Fitting an antibody to an acidic surface of a Halorussus VOC family protein

How does an antibody grip a surface where negative charges lie right beside greasy side chains? Glutamates are costly to pull out of water unless they receive polar partners, while valine, leucine and methionine favor being covered. Our target, a VOC family protein from Halorussus, mixes both kinds along neighboring strands and loops.

The target sequence is: MELREVAIFTDDVLTTTKFYERVVGEPEVAEESMALFDVEGVEVLVHETYDPVPGDLPCEDHYTFAVADVDEAFARLSETNLSVHREPADYDWGRSAYLRHPDGRIVEITSA

We start from this antibody Fv: VH: QVQLQQSGPRLVRPSQTLSLTCAISGDSISSKAHAWSWIRQSPSRGLEWLGRTFYYKFQYNYYAVSVKSRITVNPDTSRNQFTLQLNSVTPEDTALYYCARLKFISFNSYVIEYWGQGTLVTVSS VL: QSALTQPASVSGSPGQSITISCTGTSSDLGDDNSVSWYQQHPDKAPKVLLYDTSKRPSGVSSRFSGSKSGNTASLTISGLQAEDQADYHCSSHVFGRGTVFGGGTKLTVL

A model of the two together, with the target as the first chain:
Amino acid sequence: MELREVAIFTDDVLTTTKFYERVVGEPEVAEESMALFDVEGVEVLVHETYDPVPGDLPCEDHYTFAVADVDEAFARLSETNLSVHREPADYDWGRSAYLRHPDGRIVEITSA
Amino acid sequence: QVQLQQSGPRLVRPSQTLSLTCAISGDSISSKAHAWSWIRQSPSRGLEWLGRTFYYKFQYNYYAVSVKSRITVNPDTSRNQFTLQLNSVTPEDTALYYCARLKFISFNSYVIEYWGQGTLVTVSS
Amino acid sequence: QSALTQPASVSGSPGQSITISCTGTSSDLGDDNSVSWYQQHPDKAPKVLLYDTSKRPSGVSSRFSGSKSGNTASLTISGLQAEDQADYHCSSHVFGRGTVFGGGTKLTVL
Repeated sequence: MELREVAIFTDDVLTTTKFYERVVGEPEVAEESMALFDVEGVEVLVHETYDPVPGDLPCEDHYTFAVADVDEAFARLSETNLSVHREPADYDWGRSAYLRHPDGRIVEITSA
Repeated sequence: QVQLQQSGPRLVRPSQTLSLTCAISGDSISSKAHAWSWIRQSPSRGLEWLGRTFYYKFQYNYYAVSVKSRITVNPDTSRNQFTLQLNSVTPEDTALYYCARLKFISFNSYVIEYWGQGTLVTVSS
Repeated sequence: QSALTQPASVSGSPGQSITISCTGTSSDLGDDNSVSWYQQHPDKAPKVLLYDTSKRPSGVSSRFSGSKSGNTASLTISGLQAEDQADYHCSSHVFGRGTVFGGGTKLTVL
């Protein structure tokens, strides 16, 4: 299991991107609605917020961990105090699942 | 090496849809470091950015305010190409159209590295 | 009406140096912006000369140099040659507006 990504959601992508550029250096991507920084192999995603409708992915800050088998990891983690936010599904970037900690935080697990 | 090859009709009637295709070789349309753009050039307005499409986990589209109500840029990952559709054209849309690859440098620094050959589109009756 | 202002034309003799200016507002070309420059020969697509204000892509002659001071960017061509006769366009990326261009400068080599 590896930390793959840190997602940061903000109403002000420009200001937030400028801040992280000062902290970690030049972004890999800097677009109107998102920026991406490579920090020692971990992607730091800055993304604009949106008002989600049912079926949307979370627009909340979260960590993403890469695992060998998303379905196996999801089954094991679902037996804990974590609740399901999104069951495993196939996306263009790979297979991913989303879990919610009892304090409200999101965790994504994704295929390696 | 990256090459952009344009195709599409050169004459379009007023009120119809202008549709152009840009085929990409030497790179992938899903490359995260790049956006894929349409730019046009006319004697009266010079170079004018129209829109771009960018992929990172999702497809993002950004359009110039002047054409936002009429433009669509569509990627086609299976054919490694992207299209321009500009609806409800008038003679003011007569221009030399370019597709291009845009590379991100920093939050406010982009470069248009590769340009297609250009397609002169005339809008007239 | 271009967001960035360039002179309509400039001229020079072979071997001389010339400078092309590109001026914008603080929001279009201020401290938080950089500029790209494109060369366009007749009937050809534009081709990048400089990006990030002063950086040259591989294969671009060191005779081309760029700088920016305040809201004005400059392209300098030293050792002017006949093949430098072309149109030159500056460009900036502006958050919220997208990519903006200058009106272009026609360089004539006498």

The prefixes H: and L: mark the antibody's heavy and light chains, and residues without a prefix belong to the target. Numbering runs sequentially along each chain. All the structures and binding effects here come from computation, with nothing measured in a laboratory.

At the outset, CDR-H3 lies over the strand carrying V29 and A30, CDR-H2 reaches from E31 and M34 across to W93, and CDR-L3 meets L14 and E32. Each step makes a few swaps in the best design so far, which we call the baseline.

We begin with H:R52Y and H:F104Y, and the result is a far poorer predicted binder. In the baseline, H:R52 forms salt bridges with E31 and E32, while H:F104 rests on V29, A30 and E31. The variant cannot be placed reliably on the target, so we can only suspect the lost charge, the added hydroxyl at H:104, or both.

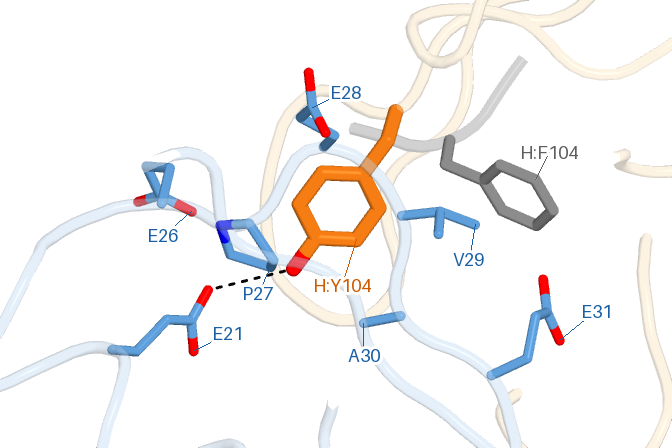
H:F104Y is shown near target P27 through E31, with the old side chain gray, the new one orange and target residues blue. Each close-up shows one of several predicted models, with close polar atoms joined by dashes; the description keeps to bonds found in a majority of the models.

Next, H:F107G with H:Y110E is predicted to diminish binding. Glycine gives up the ring that covers L14, K18 and E21, though its backbone finds a hydrogen bond to P27. Glutamate loses the tyrosine's hydrogen bond to the A30 backbone and brings negative charge toward an acidic surface. The new contacts apparently fail to make up the difference.

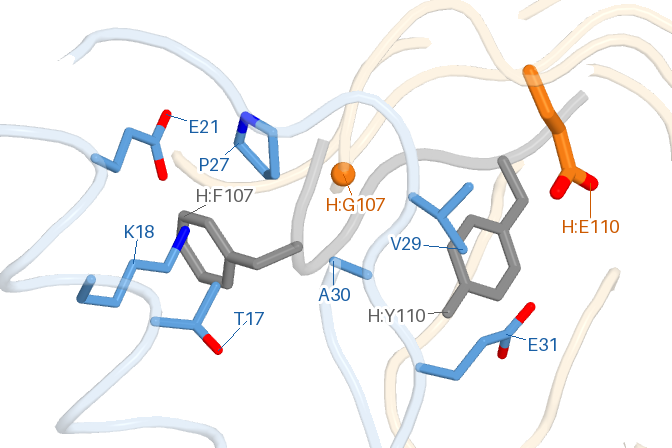
H:F107G and H:Y110E appear with target residues including K18, E21, P27 and A30.

With H:A35F and L:H93Y, the design is expected to be a stronger binder. The CDR-H1 alanine only grazes E31, whereas phenylalanine reaches both V29 and E31. In CDR-L3, tyrosine keeps the histidine's hydrogen bond to E32 and also leans against that residue. The larger side chains plausibly fill spare room, since even glutamate has carbon atoms to cover. Both swaps enter the baseline.

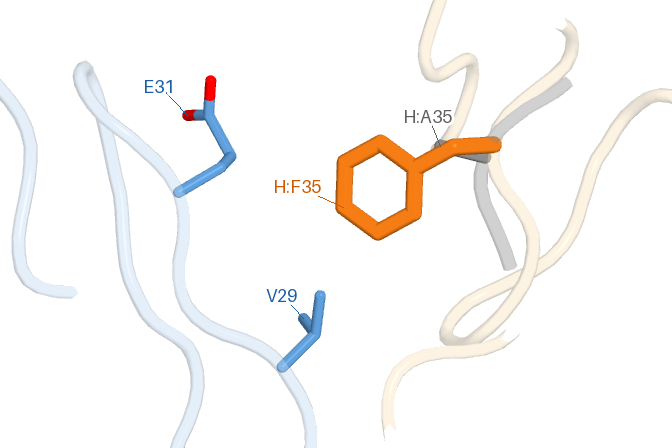
H:A35F is shown beside target V29 and E31.

The pairing of H:F104V with L:G96N is predicted to destabilize the complex greatly. The phenylalanine now spans P27 through A30, and valine holds only V29. Asparagine preserves the backbone hydrogen bond to E32 and adds packing there, so the shrunken CDR-H3 footprint is the likelier cause.

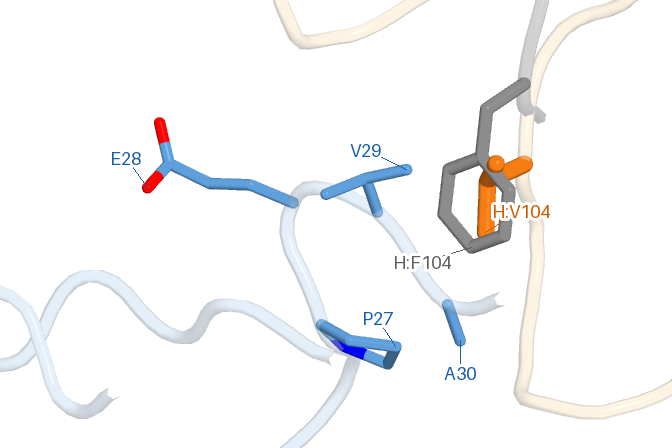
H:F104V is drawn against target P27 through A30.

Trying H:Y55R with L:F95Y leaves predicted binding about the same. Arginine turns a hydrogen bond with D92 into a salt bridge, and the light-chain tyrosine covers L14, E31 and E32 just as phenylalanine does. A salt bridge need not be an upgrade, because both charges must shed water to form it. We keep the baseline.

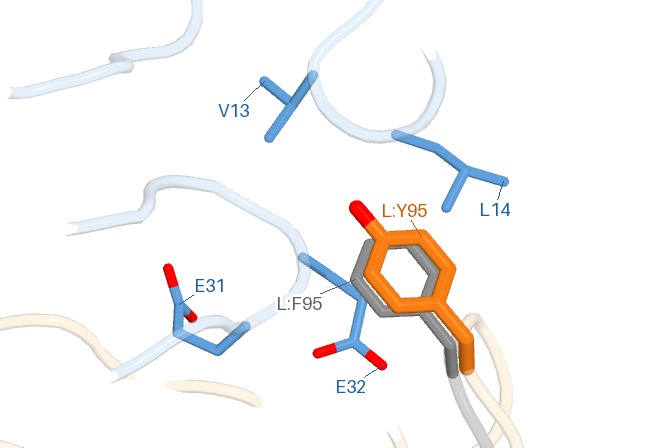
L:F95Y sits among target V13, L14, E31 and E32.

Now take H:S31N and L:F95E, which give a much poorer predicted binder. Neither serine nor asparagine at H:31 engages the target steadily. At L:95, a ring lying on L14, E31 and E32 becomes a carboxylate that only skims L14 and E32, and H:R52 loses its bridge to E32. Lost packing and repulsion between acids are both reasonable explanations.

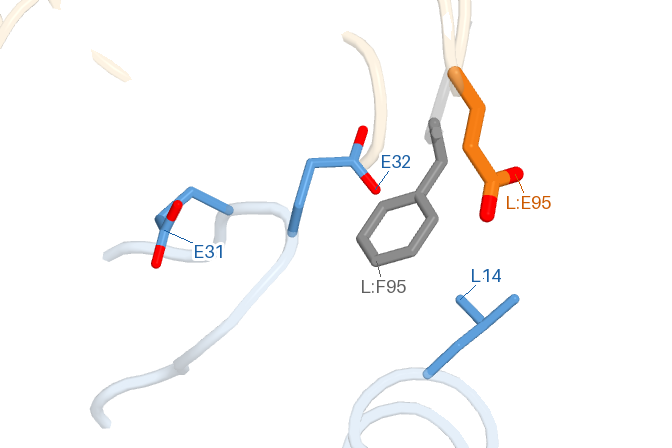
L:F95E is shown with target L14, E31 and E32.

Combining H:Y110N and L:G96L makes little difference to predicted binding. Asparagine drops the hydrogen bond to A30, and leucine trades glycine's backbone hydrogen bond to E32 for packing. Elsewhere, H:R52 lets go of E32 while H:Y56 picks up E5 and M34. Gains and losses may cancel, and neither swap is kept.

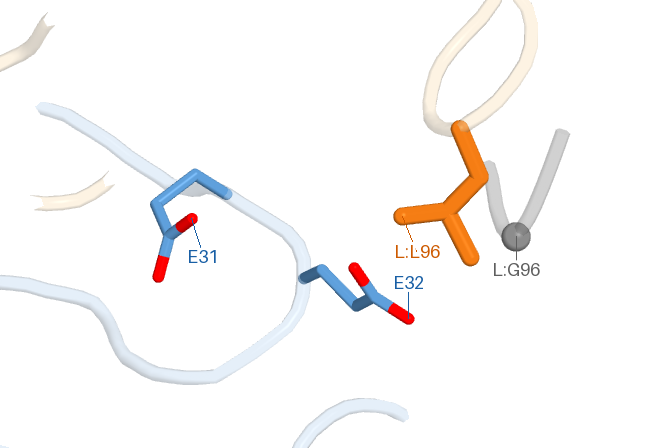
L:G96L appears next to target E31 and E32.

H:Y55R returns, this time with L:V94T, and the predicted stability of the complex is essentially unchanged. Arginine again forms a salt bridge with D92, while threonine, like valine, hardly reaches E32. With either companion, then, extra charge opposite D92 shows no net advantage, and the baseline stands.

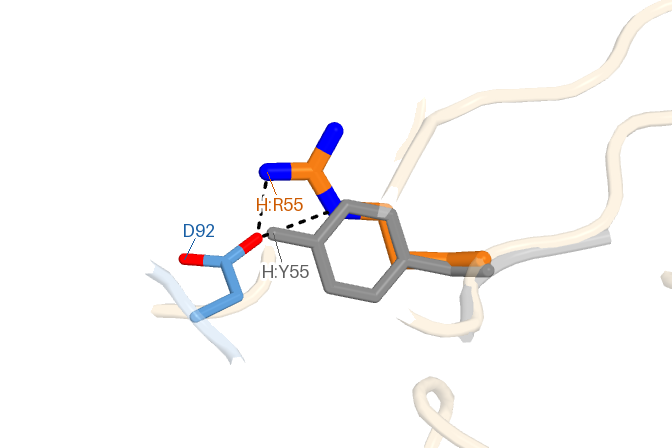
H:Y55R is drawn opposite target D92.

The design carrying H:F104T and L:G98N is expected to be a weaker binder. Threonine retains V29 and A30 but gives up P27 and E28, and L:98 merely shifts a glancing contact from E32 to E31. The links from H:R52 to E32 and from H:Y55 to D92 also go. As with valine, a short branched residue at H:104 seems to cover too little.

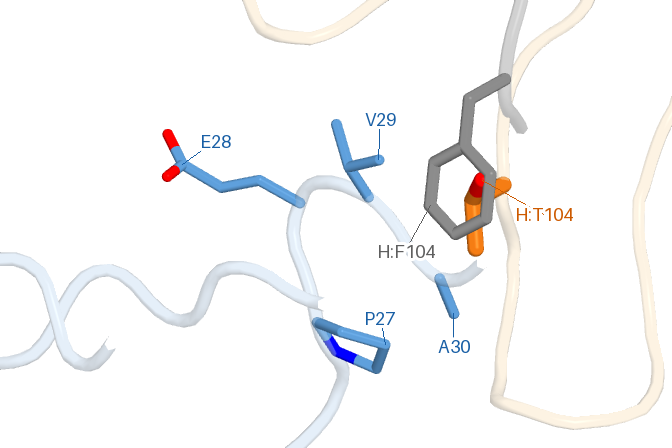
H:F104T is shown along target P27 through A30.

Together, H:F54K, H:Y60T, H:F107L and L:G96Y are predicted to diminish binding sharply. Lysine still lies on V29 and M34, but places a charge by hydrophobic side chains. Threonine gains a hydrogen bond to E31 while abandoning M34 and H47. Leucine loses the firm contact with L14 and K18, and the new light-chain tyrosine adds packing on E32. Stripping rings from the heavy chain probably matters, though we cannot apportion the cost.

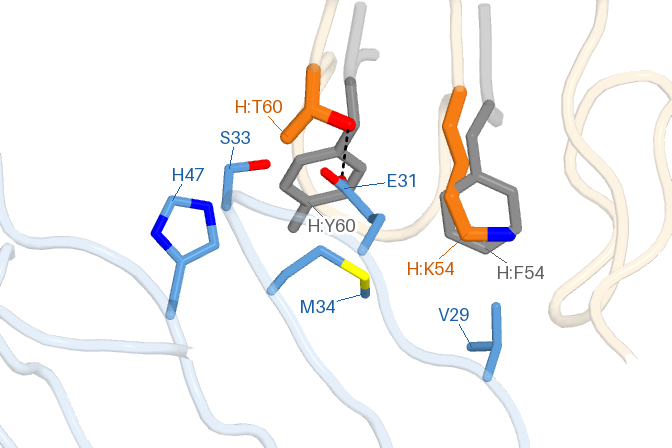
H:Y60T and H:F54K appear with target V29, E31, S33, M34 and H47.

Our next step combines H:F35M, H:R52G, L:F95Y and L:G96A, and is predicted to destabilize the complex. Methionine keeps E31 but loses V29, and glycine removes the arginine's salt bridges to E31 and E32. Alanine touches E32 without the former backbone hydrogen bond, and L:Y93 releases E32 too. Although L:Y95 gains a hydrogen bond to the E31 backbone, the acidic side chains seem left short of partners.

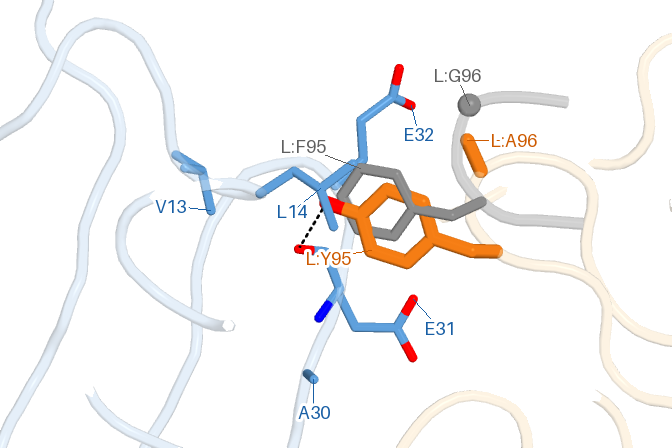
L:F95Y and L:G96A are drawn near target V13, L14 and A30 through E32.

H:A33T together with H:Y110F is predicted to boost binding. Threonine brushes E28, where alanine has no lasting contact. Phenylalanine gives up the hydrogen bond to A30 and touches it only lightly. Nearby, H:K32 settles against E28 and H:F107 against T17, so the benefit may be indirect; the swapped residues' own contacts do not explain it. We carry both forward.

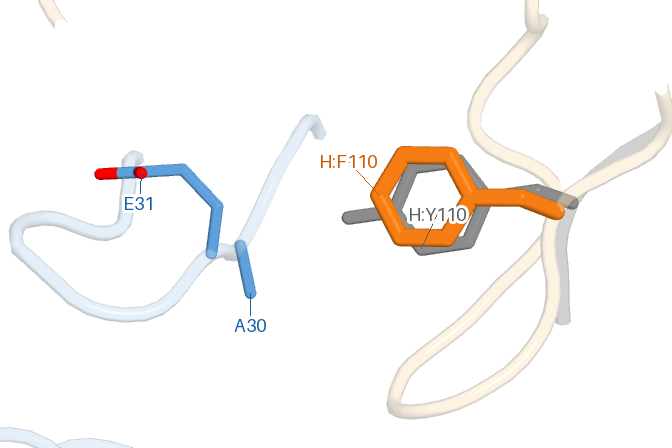
H:Y110F is shown beside target A30 and E31.

Against this baseline, H:F58I with H:Q59P is about an equal predicted binder. Isoleucine stays on W93 but loses the phenylalanine's contact with L57, and neither residue at H:59 holds on to the target. A smaller hydrophobic side chain appears sufficient beside W93, but the pair is not adopted.

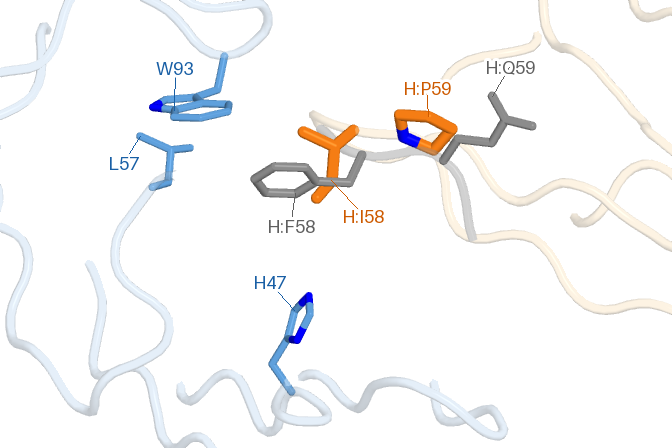
H:F58I and H:Q59P appear with target H47, L57 and W93.

Introducing H:Y56M and H:Y60L yields a poorer predicted binder. Methionine scarcely reaches L36, on which the tyrosine rests. Leucine keeps M34 but loses both the packing and the hydrogen bond with H47. Being hydrophobic may not suffice in this part of CDR-H2, where tyrosine also offers reach, a flat face and a polar tip.

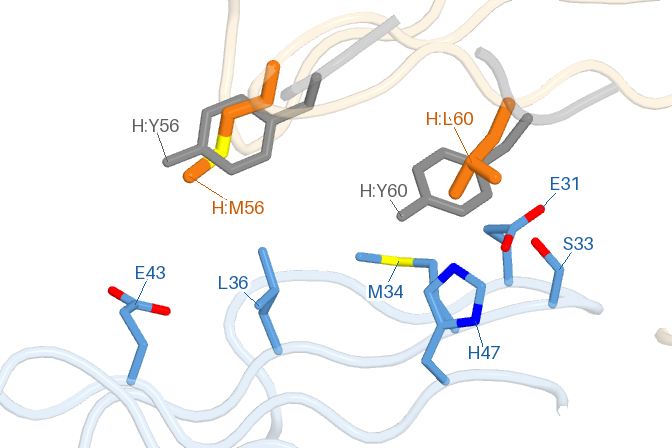
H:Y60L and H:Y56M are shown among target residues including M34, L36 and H47.

With H:Y56Q and H:F110P, the antibody is expected to be a far weaker binder. The original rings lie against L36 and lightly on A30, respectively, and the variant has no trustworthy bound arrangement to compare. Glutamine may suit L36 poorly, or proline may distort the base of CDR-H3, but both ideas are conjecture.

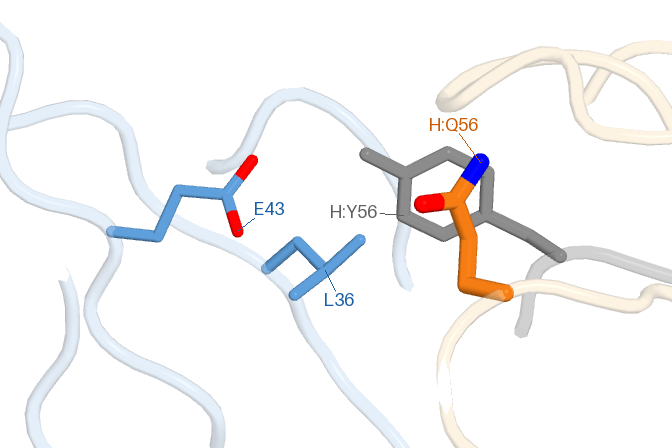
H:Y56Q is drawn near target L36 and E43.

The set H:Y55N, H:F104M, L:F95H and L:G98N is predicted to destabilize the complex severely. In the baseline, these positions supply a hydrogen bond to D92, cover for P27 through A30, packing on L14, E31 and E32, and a faint touch on E32. The new pose is too uncertain to read, although replacing the broadly engaged phenylalanines is a plausible cause.

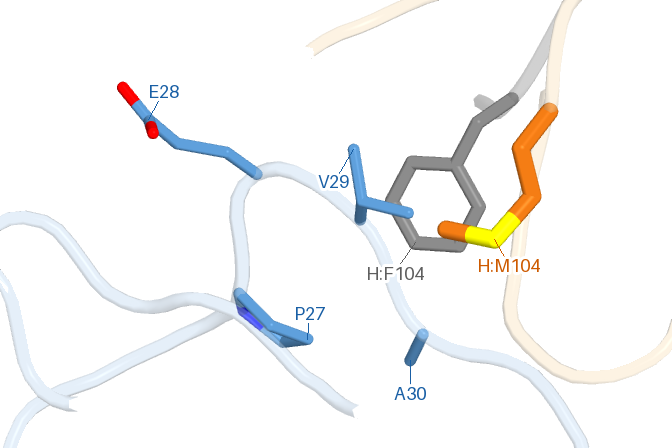
H:F104M appears alongside target P27 through A30.

Now consider H:H34I, H:F54L, H:F58I and L:F95Y, which are predicted to stabilize the complex. Position H:34 has no steady target contact before or after. Leucine keeps M34 while releasing V29, and isoleucine keeps W93 while releasing L57. Tyrosine preserves the ring's packing and adds a hydrogen bond to the E31 backbone. That bond may help, but L:F95Y also appears in designs that do not improve, so the credit stays with the group. All four swaps are kept.

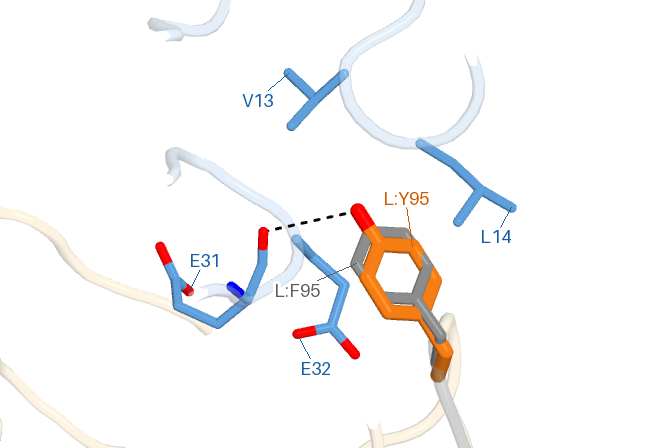
L:F95Y is shown facing target V13, L14, E31 and E32.

The best design overall therefore carries H:A33T, H:H34I, H:A35F, H:F54L, H:F58I, H:Y110F, L:H93Y and L:F95Y. It is a far better predicted binder than the starting antibody, and its interface is modelled with confidence.

Its sequence is: VH: QVQLQQSGPRLVRPSQTLSLTCAISGDSISSKTIFWSWIRQSPSRGLEWLGRTLYYKIQYNYYAVSVKSRITVNPDTSRNQFTLQLNSVTPEDTALYYCARLKFISFNSFVIEYWGQGTLVTVSS VL: QSALTQPASVSGSPGQSITISCTGTSSDLGDDNSVSWYQQHPDKAPKVLLYDTSKRPSGVSSRFSGSKSGNTASLTISGLQAEDQADYHCSSYVYGRGTVFGGGTKLTVL

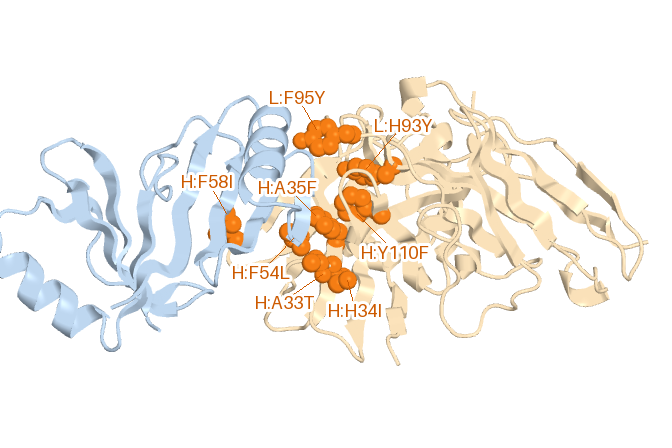
The whole final complex shows the target in pale blue and the binder in pale orange, with side chains that differ from the start as orange spheres.

So what does this target want? Since swaps always come in groups here, each preference is an inference. Around the acids, the predictions favor well-placed partners: H:R52 for E31 and E32, with hydrogen bonds from L:Y93 and the backbone of L:G96 to E32. H:K32 pairs with E28 and E43, and H:K57 with E5, though neither lysine is ever varied.

Between those charges, the predictions favor broad aromatic cover. That means phenylalanine at H:104 along E28 through A30, at H:35 over V29 and E31, and at H:107 against L14 and K18. It also means tyrosines at H:56 by L36 and at H:60 by M34 and H47, and tyrosine or phenylalanine at L:95. Smaller hydrophobic residues appear adequate at H:54 and H:58, and H:110 can do without its hydroxyl.

The predictions disfavor designs that remove H:R52, bring glutamate to L:95 or H:110, or strip several of those rings at once. They also disfavor every design that replaces H:F104, even with tyrosine. Extra positive charge is no general remedy for this acidic site: the better predicted binders keep their salt bridges and fit uncharged side chains around them.